Interviewer: The binder covers a mostly helical surface of FlgB, a flagellar basal body rod protein from Acidimicrobiaceae. The binder is a nanobody, and each chain is numbered sequentially.

Target sequence: MGSTSIQALQFALDGLTAQQHAIANNLANVNTPGFQATNVSFQSSLSNALANGGTASATLSPSTNPESLDGNNVSTGNQLVRLQNNALAYQAVSDQLTTQFKILSGSMGGQF

Starting nanobody: EVQLVESGGGLVQAGGSLRLSCVASGIIILLVKMAWYRQPPGNERDWVATILFFQTDYADSVKGRFTVSRDNAKNTLYLQMNSLEPEDTATYYCWDDDNKIWGQGTLVTVSS

Predicted starting complex, target first:
């Protein structure tokens, strides 16, 4: 559970960071004619890597949201919900990673 | 590797409440898309609820009555079932959607 769990949690933080950047970029272009939103996913790649011992990776994909009349497909409501969920997930993963580091640091320190 | 063990099923009167548990091993439940399914007697398995990080979704038939949650420290998924109806009678299964693993199921019987 130790270093594999830490590696999985670290990858999840990296994926959540990339996801947050994509959401911020989509929101920054909510009024840009012709703009196509991009989503980041990483979770299924991470689950497969943990199960099978491979390497996890994040995947960029275009949004399938309906376009407005100007060709822009950013859904502000959708992206704001994603941003909130991303922030909460980041906090949860960060908390669990901190706990794993505290356990590891105690073991490496040889405390009695 | 991945194992899911459900518990908490039983006999309950209509209008009652029950909390199901699914203890996971071989995965970090925070990082996995988890779901609850149910199989009514003589029928196929029906989707009930899904959770990934803090995003939850529910089947229309259970919205407002059922709540999915998890305890990261115990690596456990929960299904809180309130206002139970006889139509909720089924074997309930925990599902790891990323690794495609079922639990053994726990029987819930709601008497009228």
């Amino acid at each position: 559970m130790g270093s594999t769990s830490i590696q999985a949690l670290q990858f999840a933080l990296d994926g959540l960071t990339a996801q947050q950047h994509a959401i911020a970029n989509n929101l920054a272009n909510v009024n840009t004619p012709g703009f196509q939103a991009t989503n980041v996913s990483f979770q299924s790649s991470l689950s497969n890597a943990l199960a099978n011992g491979g390497t996890a990776s994040a995947t960029l994909s275009p949004s399938t949201n309906p376009e407005s009349l100007d060709g822009n497909n950013v859904s502000t409501g959708n992206q704001l919900v994603r941003l909130q969920n991303n922030a909460l997930a980041y906090q949860a993963v960060s908390d669990q990673l901190t706990t794993q580091f505290k356990i590891l640091s105690g073991s490496m320190g040889g405390q009695f | 590797e991945v194992q899911l063990v459900e518990s908490g099923g039983g006999l309950v009167q209509a209008g009652g409440s029950l909390r199901l548990s699914c203890v996971a091993s071989g995965i970090i439940i925070l990082l996995v898309k988890m779901a609850w399914y149910r199989q009514p007697p003589g029928n196929e398995r029906d989707w009930v609820a899904t959770i990934l990080f803090f995003q939850t979704d529910y089947a229309d038939s259970v919205k407002g009555r059922f709540t999915v949650s998890r305890d990261n420290a115990k690596n456990t998924l929960y299904l809180q079932m309130n206002s139970l109806e006889p139509e909720d009678t089924a074997t309930y299964y925990c599902w790891d959607d990323d690794n495609k693993i079922w639990g053994q199921g726990t029987l819930v019987t709601v008497s009228s």

How do they meet?

Designer: In CDR1, the binder's Ile28 rests on target Ser5, Leu30 on Ala92, Val93 and Gln96, and Leu31 on Ala8, Leu9 and Leu46. In CDR2, Leu52 meets target Gln43, Phe53 meets Phe42 and Ala89, and Phe54 covers Leu88, Ala89 and Ala92. In CDR3, Asp98 hydrogen-bonds to target Gln43 and Ser47. Every structure and outcome here is computed, not measured in a lab.

Interviewer: Each candidate is compared with the parent sequence, the best design so far. Does swapping binder Leu30 to Phe and Asn99 to Gly reduce binding?

Designer: Yes, predicted binding falls sharply, and the nanobody has no reliable placement. Leu30 lies against target Ala92, Val93 and Gln96, where a ring may be too bulky. Asn99 only grazes target Ser47 and Ala51, but glycine could loosen its loop. Either swap could be responsible.

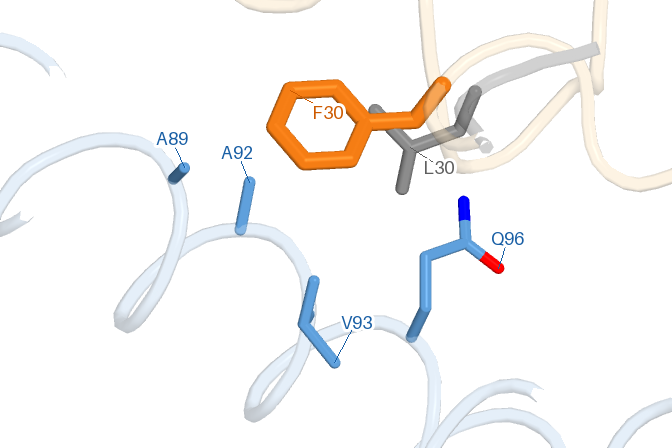
Leu30 to Phe near target Ala92, Val93 and Gln96, with the old side chain gray, the new one orange and target residues blue. Throughout, dashed lines are the polar contacts of just the one model drawn; the text follows the consensus of the predictions, so the two can differ.

Interviewer: Do Leu30 to Lys, Phe53 to Leu and Phe54 to Leu weaken the interaction?

Designer: Yes, greatly, in the prediction, and no dependable complex forms. The candidate puts a charge by target Val93 and removes the rings covering Phe42, Leu88 and Ala89. Their separate costs are unknown.

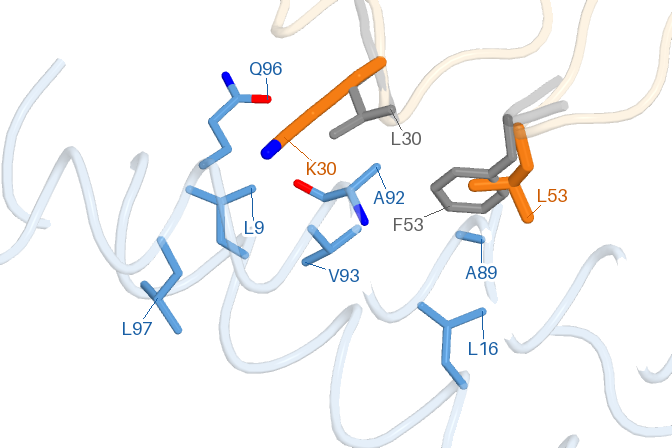
Leu30 to Lys and Phe53 to Leu, overlaid on the parent's pose near target Leu9, Ala89, Ala92 and Val93.

Interviewer: Is Leu30 to Ile alone predicted to bind more strongly?

Designer: No, it appears far weaker, with no trustworthy pose. Isoleucine is just as hydrophobic but branches nearer the backbone, which may spoil the fit against target Ala92, Val93 and Gln96 in this parent.

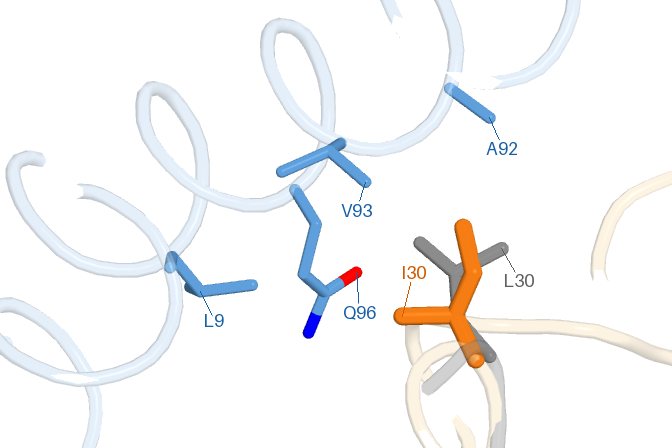
Leu30 to Ile beside target Leu9, Ala92, Val93 and Gln96.

Interviewer: Pick the word for Leu30 to Val: stronger or weaker?

Designer: Much weaker, as modelled, and again the placement is uncertain. Valine also branches early, and it is shorter, so it may fall short of the target helix that leucine reaches.

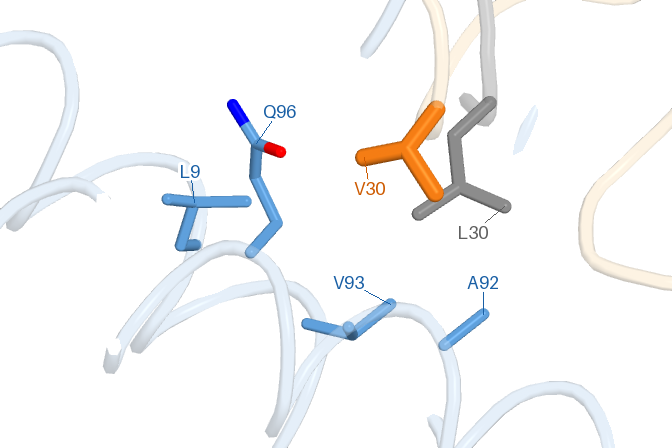
Leu30 to Val beside target Leu9, Ala92, Val93 and Gln96.

Interviewer: Rank Phe54 to Tyr plus Gln55 to Glu against the parent sequence.

Designer: The candidate is predicted to bind more strongly, and it becomes the parent. Tyr54 keeps the ring's contacts with target Leu88, Ala89 and Ala92 and adds Asn85, a polar neighbor that may suit its hydroxyl. Where Gln55 only brushed target Asn85, Glu55 forms a salt bridge with Arg82. The binder's Leu31 gives up a backbone hydrogen bond to target Gln43. Either swap, or both, could supply the gain.

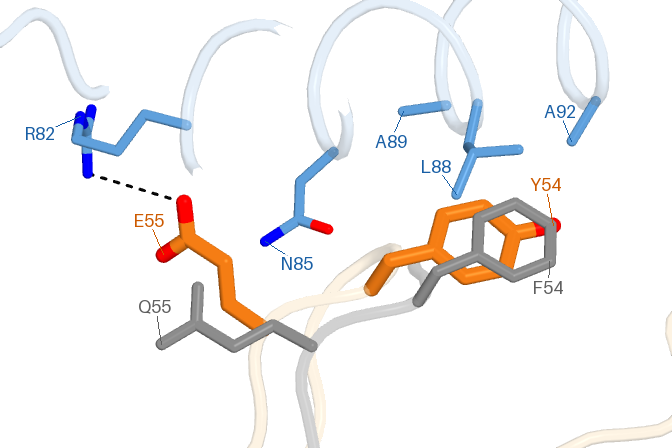
Phe54 to Tyr and Gln55 to Glu with target Arg82, Asn85, Leu88, Ala89 and Ala92.

Interviewer: Does Leu31 to Phe reduce binding?

Designer: Yes, the predicted loss is large, leaving no convincing pose. Leu31 nestles among target Ala8, Leu9 and Leu46, and a broad, rigid ring probably fits that space poorly.

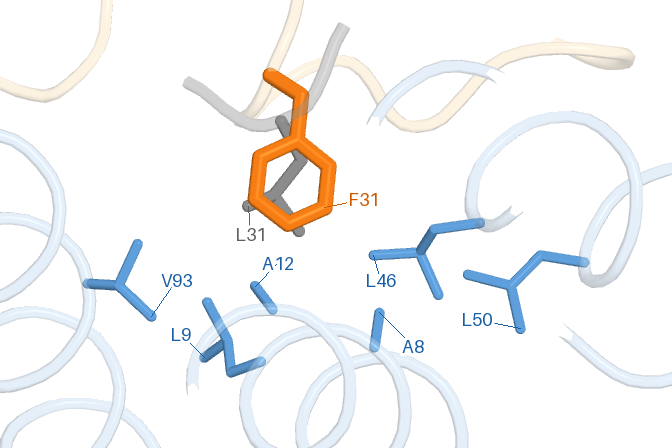
Leu31 to Phe among target Ala8, Leu9, Leu46 and Leu50.

Interviewer: Does Leu31 to Lys weaken the interaction?

Designer: Yes, severely, according to the model, which cannot settle on a complex. Lysine would bring a charge into that same nonpolar patch. Taken with phenylalanine, this suggests the site needs both hydrophobicity and a particular shape.

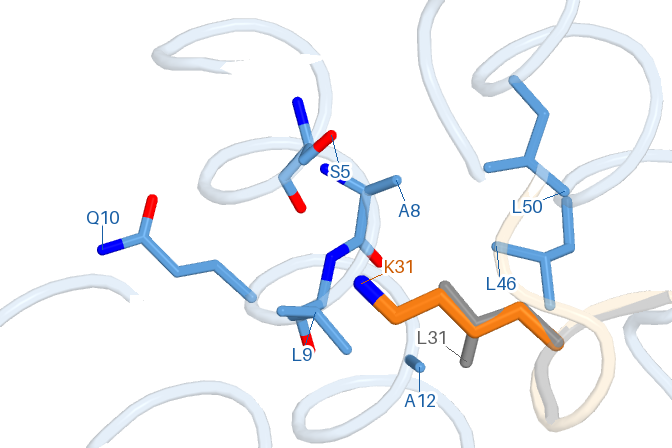
Leu31 to Lys, overlaid on the parent's pose near target Ala8, Leu9, Leu46 and Leu50.

Interviewer: Is Asp98 to Ala predicted to bind more strongly?

Designer: Yes, it appears stronger, and the swap is carried forward. In the parent, Asp98 presses on target Ser47, while alanine only skims Ser47 and Ala51. The binder's Lys33 gains a backbone hydrogen bond to Ser47, and its Ile28 moves from target Leu9 to Gln96 and Gln100. Removing a charged group that is costly to shield from water may let the loops settle better. The gain comes even though Glu55 loses its salt bridge.

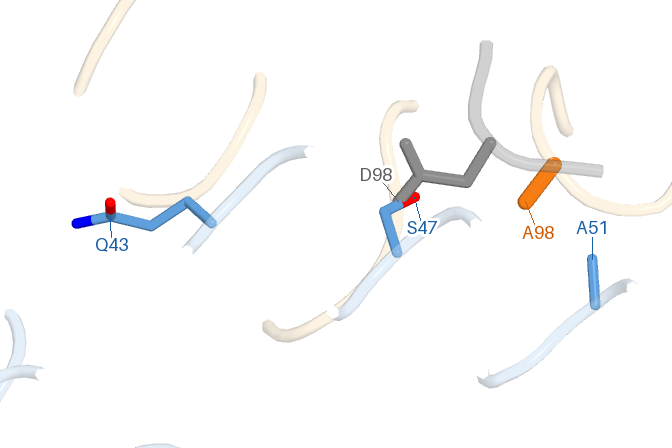
Asp98 to Ala facing target Gln43, Ser47 and Ala51.

Interviewer: Tyr54 to Val: stronger or weaker?

Designer: Weaker, by prediction, so tyrosine stays. Valine still touches target Asn85, Leu88 and Ala89 but misses Ala92. Next door, the binder's Phe53 shifts from target Ala89 to Ala12 and Val93. The smaller side chain seems to cover too little of the helix.

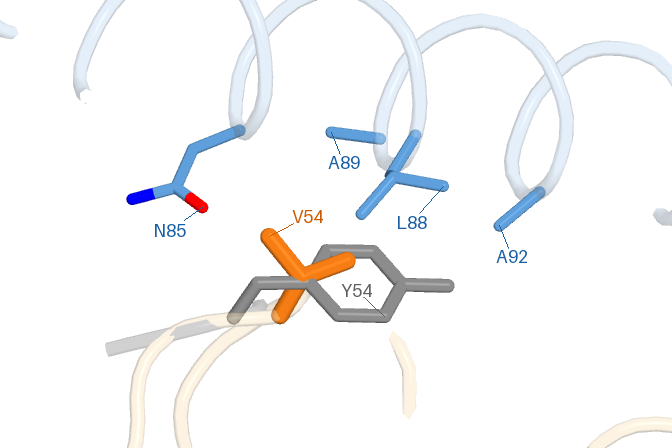
Tyr54 to Val against target Asn85, Leu88, Ala89 and Ala92.

Interviewer: Which binds more strongly, the parent sequence or a candidate with Gly26 to Ala, Leu30 to Ile and Val32 to Ile?

Designer: The candidate comes out ahead in predicted binding and takes over as parent. Val32 only grazes target Ser47 and Leu50, whereas the longer Ile32 sits against Leu50. Ile30 touches target Ala92 and Val93 more lightly than leucine does, and position 26 has no lasting contact either way. The binder's Phe53 trades target Ala89 for Ala12.

The new hydrophobic contact is a plausible help, but no swap is isolated. Ile30 fares badly alone in the starting design, so its effect seems to depend on the surrounding residues.

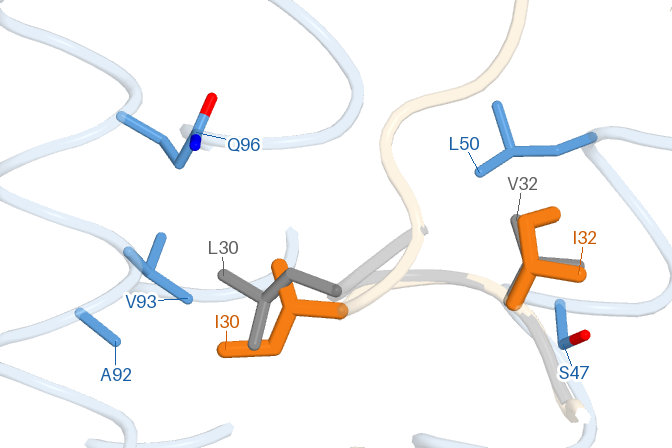
Leu30 to Ile and Val32 to Ile with target Ser47, Leu50, Ala92 and Val93.

Interviewer: Do Phe53 to Val and Tyr54 to Arg reduce binding?

Designer: Yes, predicted binding drops steeply, and no credible pose remains. Phe53 spans target Ala12, Phe42 and Gln43, probably too much for valine to cover. Arginine replaces the ring on target Leu88, Ala89 and Ala92 with a flexible, charged chain. Both could hurt.

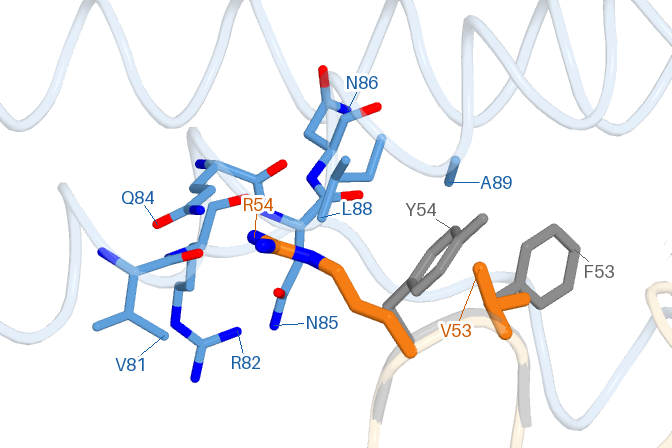
Phe53 to Val and Tyr54 to Arg, overlaid on the parent's pose near target Arg82, Asn85, Leu88 and Ala89.

Interviewer: Do Leu52 to Arg and Ala98 to Val weaken the interaction?

Designer: Yes, the modelled interaction is far weaker, with no clear docking position. Leu52 leans on target Gln43, and Ala98 lies just off Ser47 and Ala51. Both swaps add bulk along one target helix, so crowding is possible, though neither is tested alone.

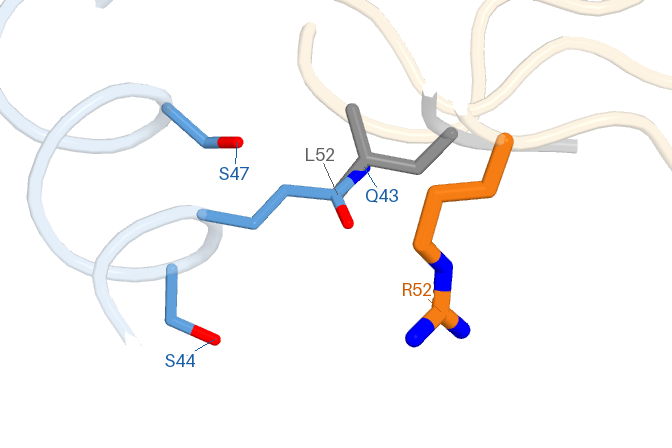
Leu52 to Arg near target Gln43, Ser44 and Ser47.

Interviewer: Is a candidate with Phe53 to Leu, Tyr54 to Phe and Glu55 to Gln predicted to bind more strongly?

Designer: No, it looks much weaker and cannot be placed reliably. It loses the ring against target Phe42, the hydroxyl on the ring touching Asn85, and the charge of Glu55, which by now only brushes Asn85. Positions 54 and 55 simply return to their starting residues, which makes Leu53 a suspect without proving it.

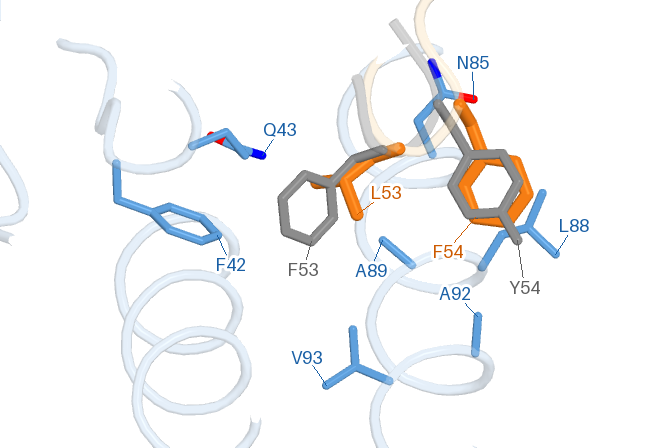
Phe53 to Leu and Tyr54 to Phe near target Phe42, Gln43, Asn85 and Leu88.

Interviewer: Ile30 to Thr with Phe53 to Leu: stronger or weaker?

Designer: Far weaker in the prediction, with the pose unresolved. Threonine adds polarity where Ile30 lightly touches target Ala92 and Val93, and leucine again replaces the ring on Ala12, Phe42 and Gln43. Every candidate lacking Phe53 fares badly, though each carries other swaps too.

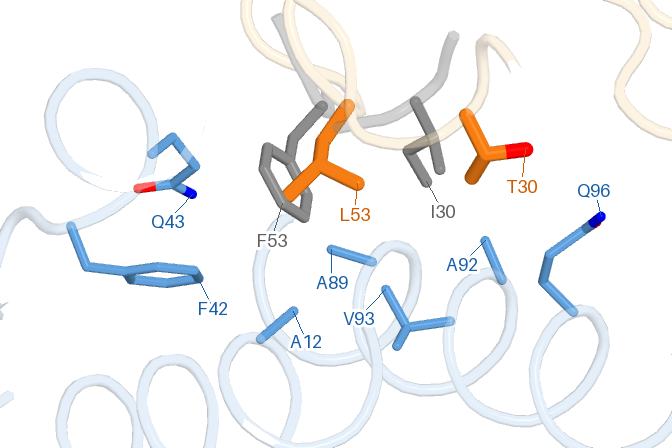
Ile30 to Thr and Phe53 to Leu near target Ala12, Phe42, Ala92 and Val93.

Interviewer: How does Tyr54 to Phe alone rank against the parent sequence?

Designer: The parent is predicted to bind more strongly. Both rings touch target Asn85, Leu88, Ala89 and Ala92, so the contacts don't explain the difference. Only the hydroxyl is removed, so it appears to be worth keeping.

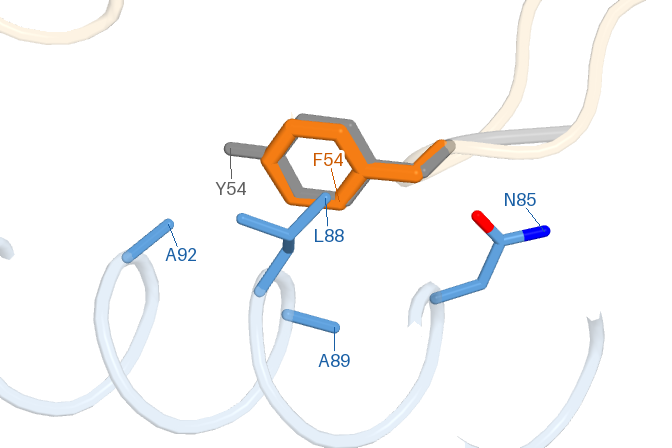
Tyr54 to Phe against target Asn85, Leu88, Ala89 and Ala92.

Interviewer: Does Tyr54 to Phe together with Ala98 to Ser reduce binding?

Designer: Yes, and the predicted drop is large. Phe54 keeps the same neighbors, and Ser98 hydrogen-bonds to both the backbone and side chain of target Ser47, which alanine only skims. However, the binder's Phe53 loses target Ala12. Phe54 alone costs less, so serine seems to add to the loss. As with aspartate, a polar group here may not repay the cost of leaving water.

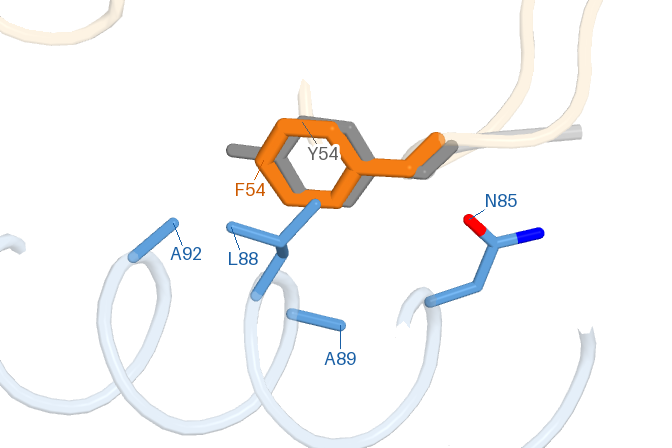
Tyr54 to Phe, from the candidate with both swaps, beside target Asn85, Leu88, Ala89 and Ala92.

Interviewer: Do Tyr54 to Trp and Asn99 to Ser weaken the interaction?

Designer: Yes, the computed interaction is much weaker. Tryptophan keeps target Asn85 and Ala89 but loses Leu88 and Ala92, so the larger ring seems to sit less well. Ser99 only grazes target Ala51, where Asn99 rests against it, and the binder's Phe53 again loses target Ala12. The loss can't be assigned to one swap.

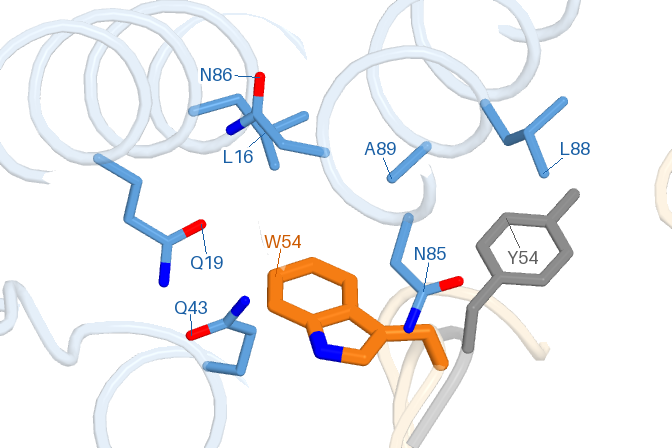
Tyr54 to Trp near target Gln43, Asn85, Leu88 and Ala89.

Interviewer: Which design is best overall?

Designer: The one carrying Gly26 to Ala, Leu30 to Ile, Val32 to Ile, Phe54 to Tyr, Gln55 to Glu and Asp98 to Ala. It is predicted to bind far better than the start, with a confidently modelled interface.

Its sequence is: EVQLVESGGGLVQAGGSLRLSCVASAIIIILIKMAWYRQPPGNERDWVATILFYETDYADSVKGRFTVSRDNAKNTLYLQMNSLEPEDTATYYCWDDANKIWGQGTLVTVSS

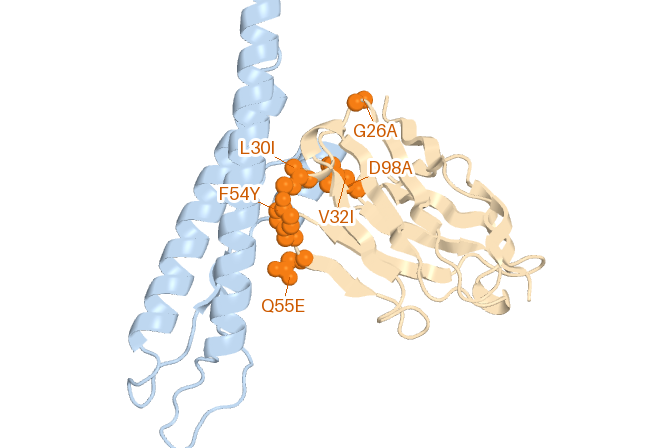
The final complex, with the target pale blue, the binder pale orange and side chains that differ from the start as orange spheres.

Interviewer: What does this target want from a binder?

Designer: The predictions favor closely fitted hydrophobic side chains in CDR1: Leu31 on target Leu9 and Leu50, Ile32 on Leu50, and Ile28 along Gln96 and Gln100. In CDR2, they favor Leu52 on target Gln43, Phe53 across Ala12, Phe42 and Gln43, and Tyr54 along Asn85, Leu88, Ala89 and Ala92. In CDR3, a small, nonpolar Ala98 goes with a backbone hydrogen bond from binder Lys33 to target Ser47, while Asn99 rests on target Ala51.

They disfavor a ring or a charge at binder position 31, valine or phenylalanine in place of Tyr54, and polar groups at 98, even ones that form hydrogen bonds. Replacing Phe53 or enlarging 52, 54 or 98 also looks risky, though that evidence comes from combined swaps. Position 30 calls for leucine or isoleucine, with the choice apparently depending on the rest of the binder.